The target is ribosome maturation factor RimM from Bacteroidota, a protein that helps assemble the small ribosomal subunit. The site combines a nonpolar patch of strands and a helix with neighboring loops that carry acidic and aromatic side chains.

Target sequence: MNKADCFHLGYIAKLHGFKGGVSLFLDVTNPEDYRGLDAIFIDINNHLTPFFIDSMRLNARGFAILKLEGVDDENTAKKILRKDVYLPAEILPELDGIQFYDHEVVGFKVIDERFGEVGEMQQVIDLKVNPLLQIDKDGIEILVPLIEGVIKKVDRDKKELHILAPEGLIELYLG

Starting minibinder, 76 residues: QSEEEKKEKEMIKELKELMVEVQEINAKVERLSDSKKKEKRELLKEYRSIMKEMIRIDRAFNGGRSSKGSVRITNV

In silico complex, binder last:
């Protein structure tokens, strides 16, 4: 399984019990969407390893208590502690308009309506009060807050994210 | 429990105050005429500095681990 074909679901946050149970933090907007999972992929030394789910219990804070097939004691569970967890991207419903999954736009070309081509999308930084776009241009980090009116178009066919940053901001970064 | 919640609330409060400053700077930049390029540039330097401070605060609270946010939906 290639990471390029997956999205990051979360990570193994802590052990649960002494018989191999683990707590998975679901780093997603709607944890309830994942209540029926049959399997997850855990990144172990840059290899996505499948683990089948024997049981799953979701709590109100977005943590899932998992019993994974073959993870039956504390020592085995410790081997996956703090590891990142992925799912195939194909299971996500498609979004339209200016809604997008944060992972979807990674690698998109960012085009500002005033400045033109800005750089490449590195990630969406999810601050609890407001998301930020982190854009790379030849090693220069450009930060644009996602406030109302900034996203103008998401072109999934061309892999372009069209924005309108505050006037002069992009020039300040790129100088 | 309550100590962690208190620290998180303090962080969110600080981030909200910084975001208000960012929005105020943006409004000032929008109101300045195009002939005030130097003043706009100084305001935007402050804006950029505040953005970096917000990231520093978020990362310090989360122990350096940033949320990947891969399945988060942005609707702005």
């Amino acid at each position: 399984m290639n990471k390029a074909d997956c999205f990051h679901l979360g990570y193994i946050a802590k052990l649960h019990g002494f018989k191999g149970g683990v707590s998975l933090f679901l780093d997603v907007t709607n944890p309830e969407d994942y209540r029926g999972l049959d399997a997850i992929f855990i990144d172990i030394n840059n290899h996505l390893t499948p683990f089948f789910i024997d049981s799953m219990r979701l709590n109100a804070r977005g943590f899932a208590i998992l019993k994974l097939e073959g993870v039956d004691d504390e020592n085995t569970a410790k081997k996956i502690l703090r590891k990142d967890v992925y799912l195939p991207a194909e299971i996500l419903p498609e979004l339209d308009g200016i809604q997008f999954y944060d992972h979807e736009v990674v690698g998109f070309k960012v085009i500002d309506e005033r400045f033109g081509e800005v750089g490449e999308m590195q990630q969406v930084i999810d601050l609890k009060v407001n998301p930020l776009l982190q854009i790379d241009k030849d090693g220069i980090e450009i930060l644009v807050p996602l406030i109302e009116g900034v996203i103008k178009k998401v072109d999934r066919d061309k892999k372009e994210l069209h924005i309108l940053a505050p006037e002069g901001l992009i020039e300040l970064y790129l100088g | 429990q309550s100590e962690e919640e208190k620290k998180e609330k303090e962080m969110i409060k600080e981030l909200k105050e910084l975001m208000v400053e960012v929005q105020e700077i943006n409004a000032k930049v929008e109101r300045l005429s195009d002939s005030k390029k130097k003043e706009k540039r100084e305001l935007l330097k402050e804006y950029r500095s505040i953005m970096k401070e917000m990231i520093r605060i978020d990362r310090a609270f989360n122990g350096g681990r940033s949320s990947k946010g891969s399945v988060r939906i942005t609707n702005v």

The binder's first helix lies along target K128 to N130, its second covers target L132, L143 and P145, and its tail runs beside target F100 to H103. All structures are computed, and each mutation's effect is inferred from the predicted interface rather than measured. Each step mutates the baseline, the best design so far.

## Step 1: positions 29, 71 and 72

True or false: relative to the starting design, V29->Y, V71->F and R72->W would favor binding.

False; they are predicted to disfavor it. Binder V71 sits against target F7, V28 and Y101, R72 forms salt bridges with target D27 and D126, and V29 only grazes the target. Tryptophan cannot keep those bridges, and phenylalanine may crowd its surroundings, but the variant cannot be placed reliably enough to check.

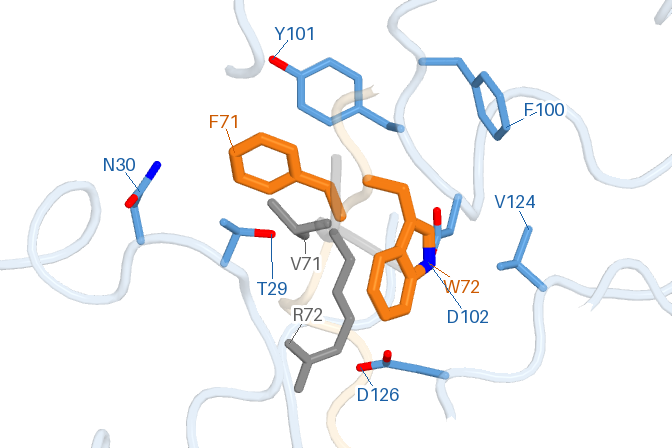
R72->W and V71->F overlaid on the baseline's pose near target Y101, D102 and D126, with old side chains gray, new ones orange and target residues blue. Only one of the repeated predictions is pictured each time, with dashes for its possible hydrogen bonds; only those that persist from model to model count as bonds in the text.

## Step 2: positions 40 and 65

Is the K40->E, R65->G variant a stronger binder?

No, it is predicted to be far weaker. Binder K40 pairs with target E167, while R65 rests on target Y11 and pairs with D84. The variant's placement is uncertain, but glutamate would likely repel E167, and glycine has no side chain to replace arginine's.

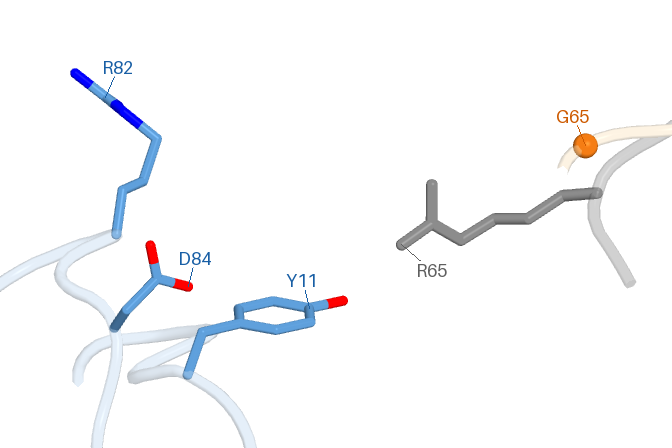
R65->G beside target Y11, R82 and D84.

## Step 3: positions 51, 71 and 72

Compare the M51->V, V71->A, R72->K variant with the baseline: which binds more tightly?

The variant, by a large predicted margin, so it becomes the baseline. Binder V51 keeps methionine's partners, and A71 retains only target F7. Binder K72 preserves the salt bridges to target D27 and D126 and the backbone hydrogen bond to D102. Smaller side chains may let the tail settle better, though the contacts do not clearly explain the gain or single out a mutation.

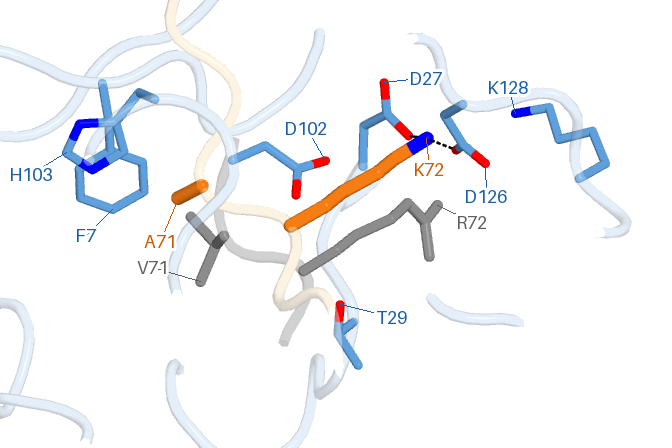
R72->K and V71->A near target F7, D27, D102 and D126.

## Step 4: positions 19 and 48

Do M19->F and R48->Y reduce the binder's affinity?

Yes, predicted affinity falls. Binder F19 stays on target N130 but trades P145 for I147. Binder Y48 keeps target Y173 but loses arginine's packing against L172 and its hydrogen bond to that residue's backbone. Losing this hold on the target helix is one plausible cause.

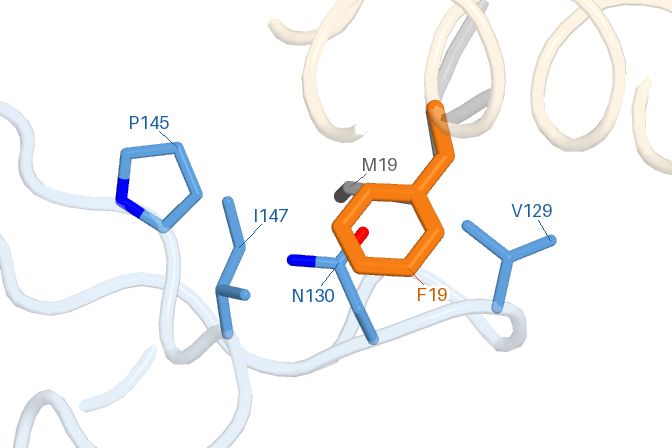
M19->F among target N130, P145 and I147.

## Step 5: positions 15 and 74

True or false: L15->Y with T74->I would favor binding.

False; the pair is predicted to disfavor it strongly. Binder L15 rests on target V129, whereas Y15 merely brushes L127 and K128, and nearby helix contacts shift. Binder I74 keeps the backbone bond to target F100 and reaches V124, but lacks threonine's hydroxyl for bonding to D102. Either mutation could be responsible.

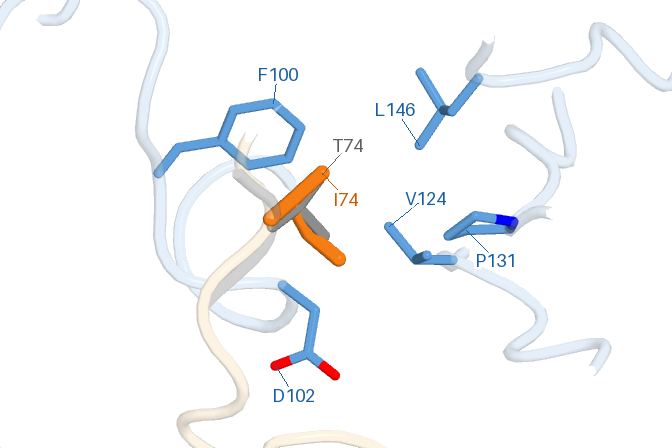
T74->I beside target F100, D102 and V124.

## Step 6: positions 5, 12 and 47

Is the E5->Q, I12->Y, Y47->W variant a stronger binder?

No, its modelled binding is much weaker. Binder position 5 has no lasting contact either way, and Y12 gains a hydrogen bond to target K128. Binder W47 loses target P166, while neighboring V51 loses target P145, suggesting that the larger ring may disturb the helix's fit.

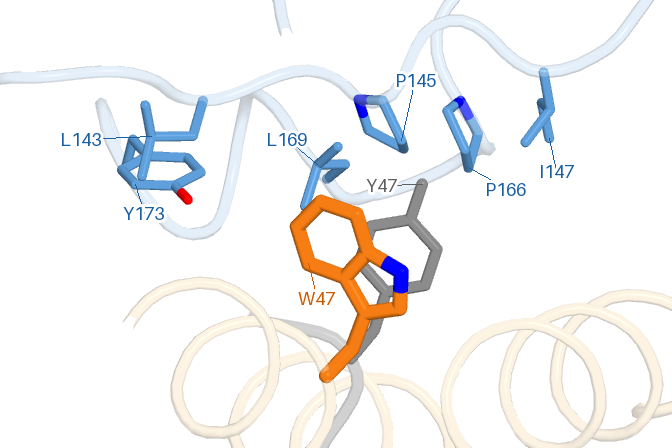
Y47->W near target P145, P166 and L169.

## Step 7: positions 51 and 71

Which binds more tightly, the V51->M, A71->P variant or the baseline?

The baseline, by a wide computed margin. Binder M51 adds target V144, and P71 adds target V28, L92 and Y101. However, binder G69 and S70 lose their backbone pairing with target H8 and H103, respectively. Proline restricts the backbone, so it may distort the tail at a cost that extra packing cannot repay.

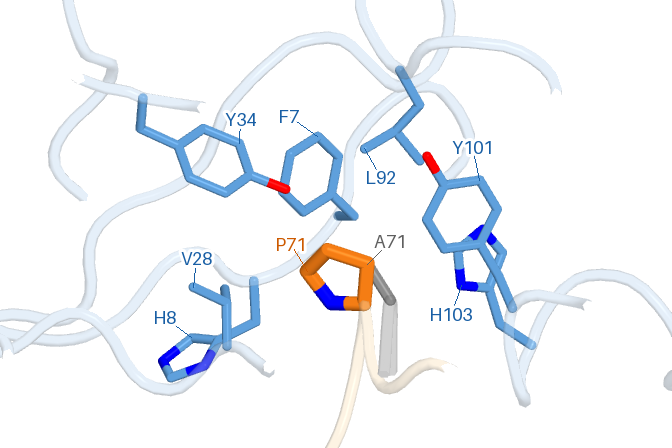
A71->P among target F7, V28, L92 and Y101.

## Step 8: position 23

Does Q23->K reduce the binder's affinity?

No, it raises predicted affinity and joins the baseline. Both side chains lie against target I147, so the contacts do not explain the gain. A positive charge may suit the region around target E148, although no salt bridge appears.

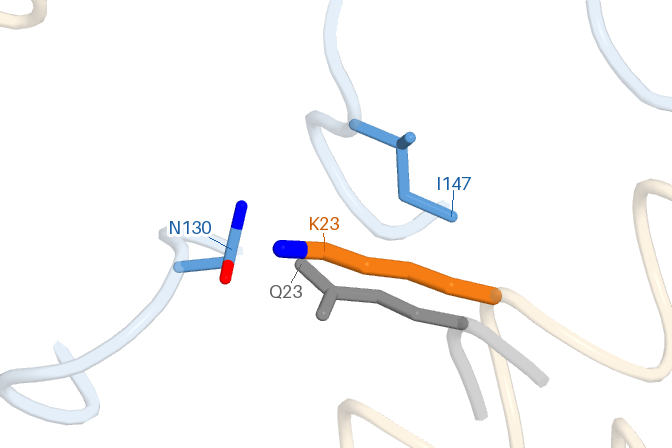
Q23->K beside target N130 and I147.

## Step 9: positions 15, 30 and 70

True or false: L15->W, E30->R and S70->G would favor binding.

False; predicted binding is far weaker. Binder position 15 shifts from target V129 to L127 and K128. Binder R30 loses glutamate's salt bridge with target R114 and its hydrogen bond to the E167 backbone. Binder G70 gives up the bond to target H8 and part of its hold on H103. These losses cannot be weighed separately here.

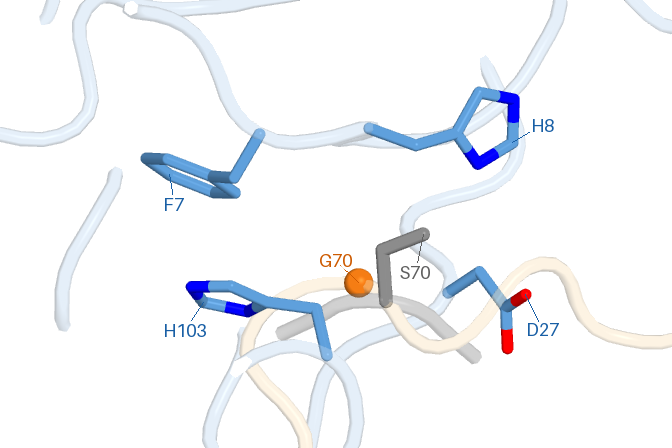
S70->G near target H8 and H103.

## Step 10: positions 47 and 51

Is the Y47->V, V51->M variant a stronger binder?

Yes, it is predicted to be stronger and becomes the baseline. Binder V47 abandons tyrosine's contacts with target P145, P166 and L169, while M51 adds target V144 and L169 to its existing patch. Methionine may use space that tyrosine vacates. Since V51->M also appears in step 7, the loss there probably reflects the proline or methionine's different neighbors.

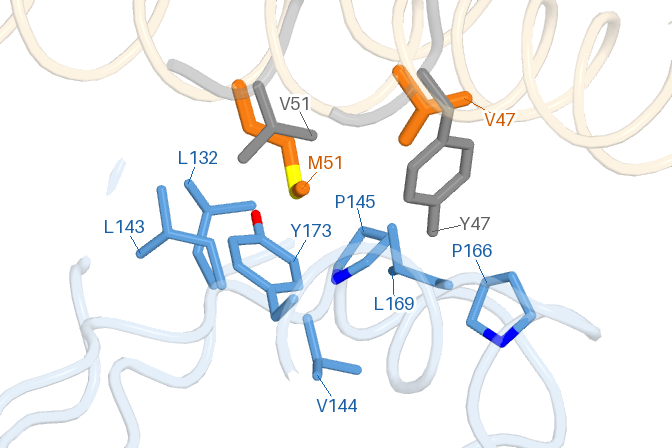
V51->M and Y47->V near target L143, V144, P145 and L169.

## Step 11: positions 45 and 70

Compare the K45->L, S70->G variant with the baseline: which binds more tightly?

Neither; their predictions look equivalent, and the baseline stays. Binder L45 lies against target L172 as lysine does, and G70 still bonds to target H103 through its backbone. Binder K68 also gains a salt bridge with target D84, which could offset a small loss.

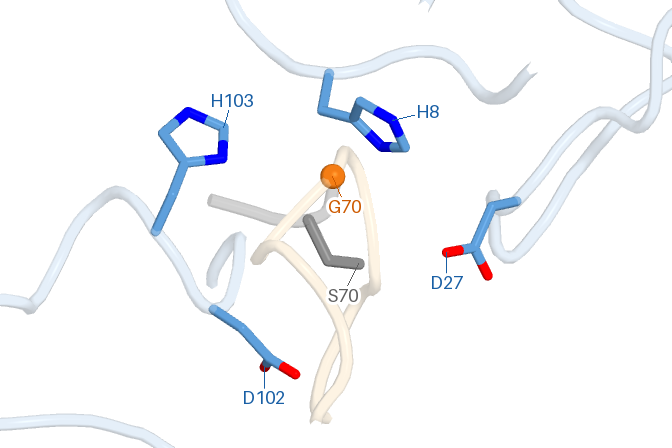
S70->G beside target H8, D27 and H103.

## Step 12: positions 15, 70 and 71

Do L15->Y, S70->G and A71->Q reduce the binder's affinity?

Yes, they reduce its computed affinity. Binder Y15 keeps target L127 but loses V129, G70 loses the backbone bond to target H103, and Q71 trades target F7 for L92 and Y101. As in steps 5 and 9, an aromatic residue at binder position 15 leaves V129, making it a suspect.

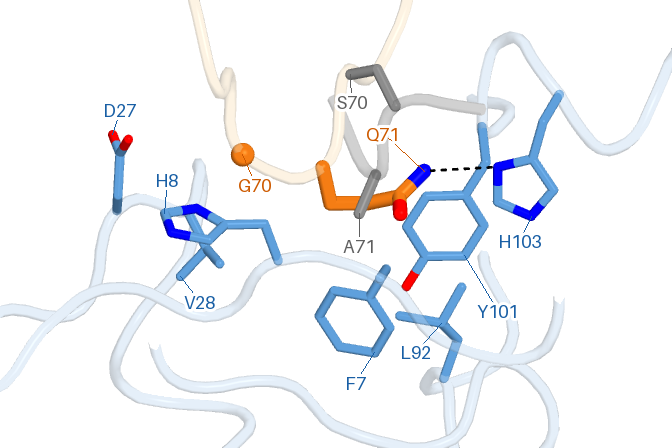
A71->Q and S70->G near target F7, L92, Y101 and H103.

## Step 13: position 23

True or false: relative to the baseline, K23->R would favor binding.

False; predicted binding is about the same, so lysine stays. Binder R23 keeps the hydrogen bond to target N130 and the contact with I147, and adds a salt bridge to E148. Such a bridge may earn little because both charges must shed water to form it.

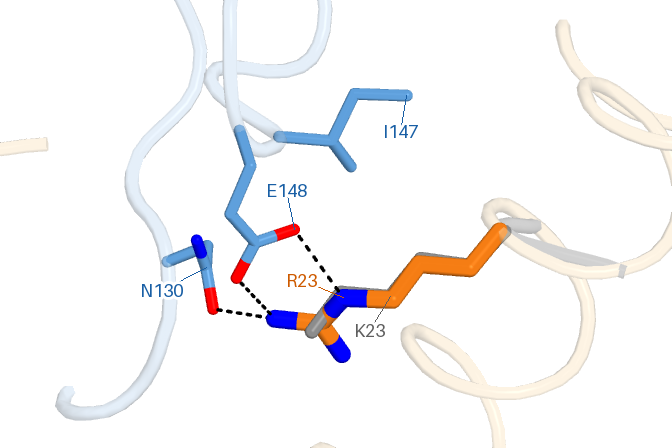
K23->R among target N130, I147 and E148.

## Step 14: positions 70 and 71

Is the S70->G, A71->Q variant a stronger binder?

No, it is expected to bind about as well and is not kept. Binder G70 loses its bond to target H103, perhaps offset by Q71, which contacts target F7, V28, L92 and Y101 and hydrogen-bonds to Y34. Step 12 differs only by L15->Y, which ties that step's loss to the tyrosine.

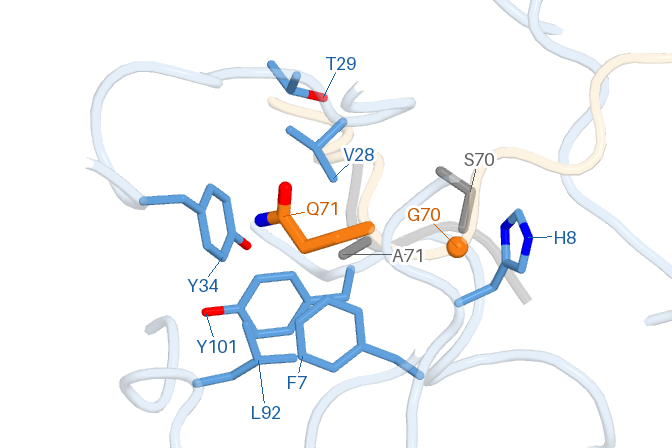
A71->Q and S70->G near target F7, V28, Y34 and Y101.

## Step 15: position 55

Which binds more tightly, the I55->V variant or the baseline?

Neither is predicted to have an edge, so isoleucine stays. Binder I55 nestles against target I125, L132 and L143, which the shorter valine only skims, and binder L15 loses target V129. The contacts do not explain why this costs so little.

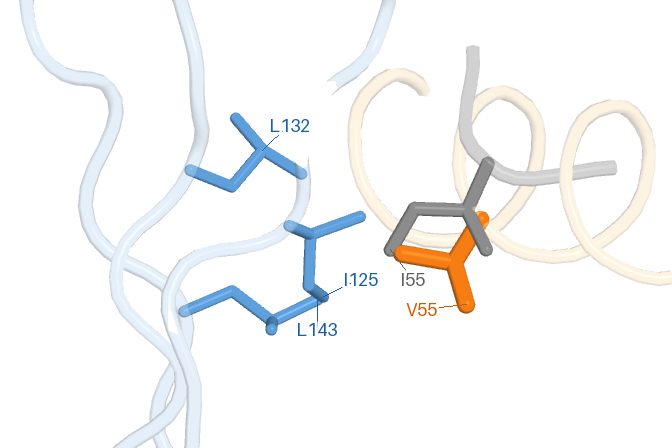
I55->V beside target I125, L132 and L143.

## The resulting design

The best design comes from step 10 and is predicted to bind far better than the start. It carries Q23->K, Y47->V, V71->A and R72->K, with position 51 back at methionine.

Final sequence: QSEEEKKEKEMIKELKELMVEVKEINAKVERLSDSKKKEKRELLKEVRSIMKEMIRIDRAFNGGRSSKGSAKITNV

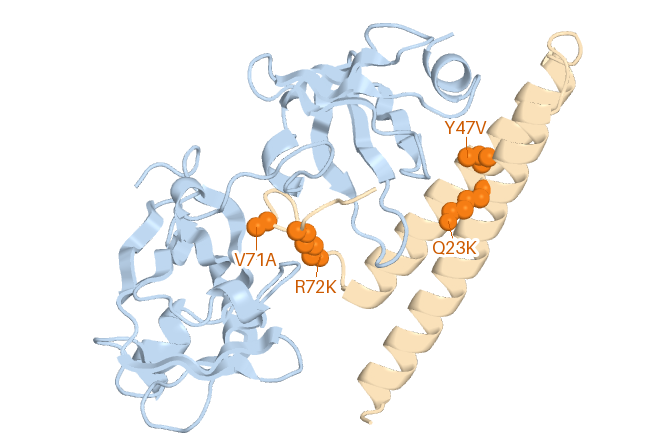
The final complex, with the target pale blue, the binder pale orange and side chains that differ from the start as orange spheres.

## What the target wants

On the binder's helices, the predictions favor nonaromatic, hydrophobic side chains: M51, paired with a small V47, over target L132, L143, P145 and L169, isoleucine or valine at 55, and leucine at 15. Binder position 23 suits lysine or arginine. The predictions also favor keeping binder K40, R48 and R65, near target E167, L172 and D84 respectively, though none is tested alone.

In the binder's tail, they favor backbone pairing with target F100 and D102, lysine at 72 between target D27 and D126, and threonine at 74 for its hydroxyl. Binder position 71 accepts alanine, or glutamine alongside G70.

The clearest thing to avoid is an aromatic residue at binder position 15. Proline at 71, large rings at 47, 71 or 72, and charge reversals at 30 or 40 are also disfavored, with less certainty because each changes together with other residues.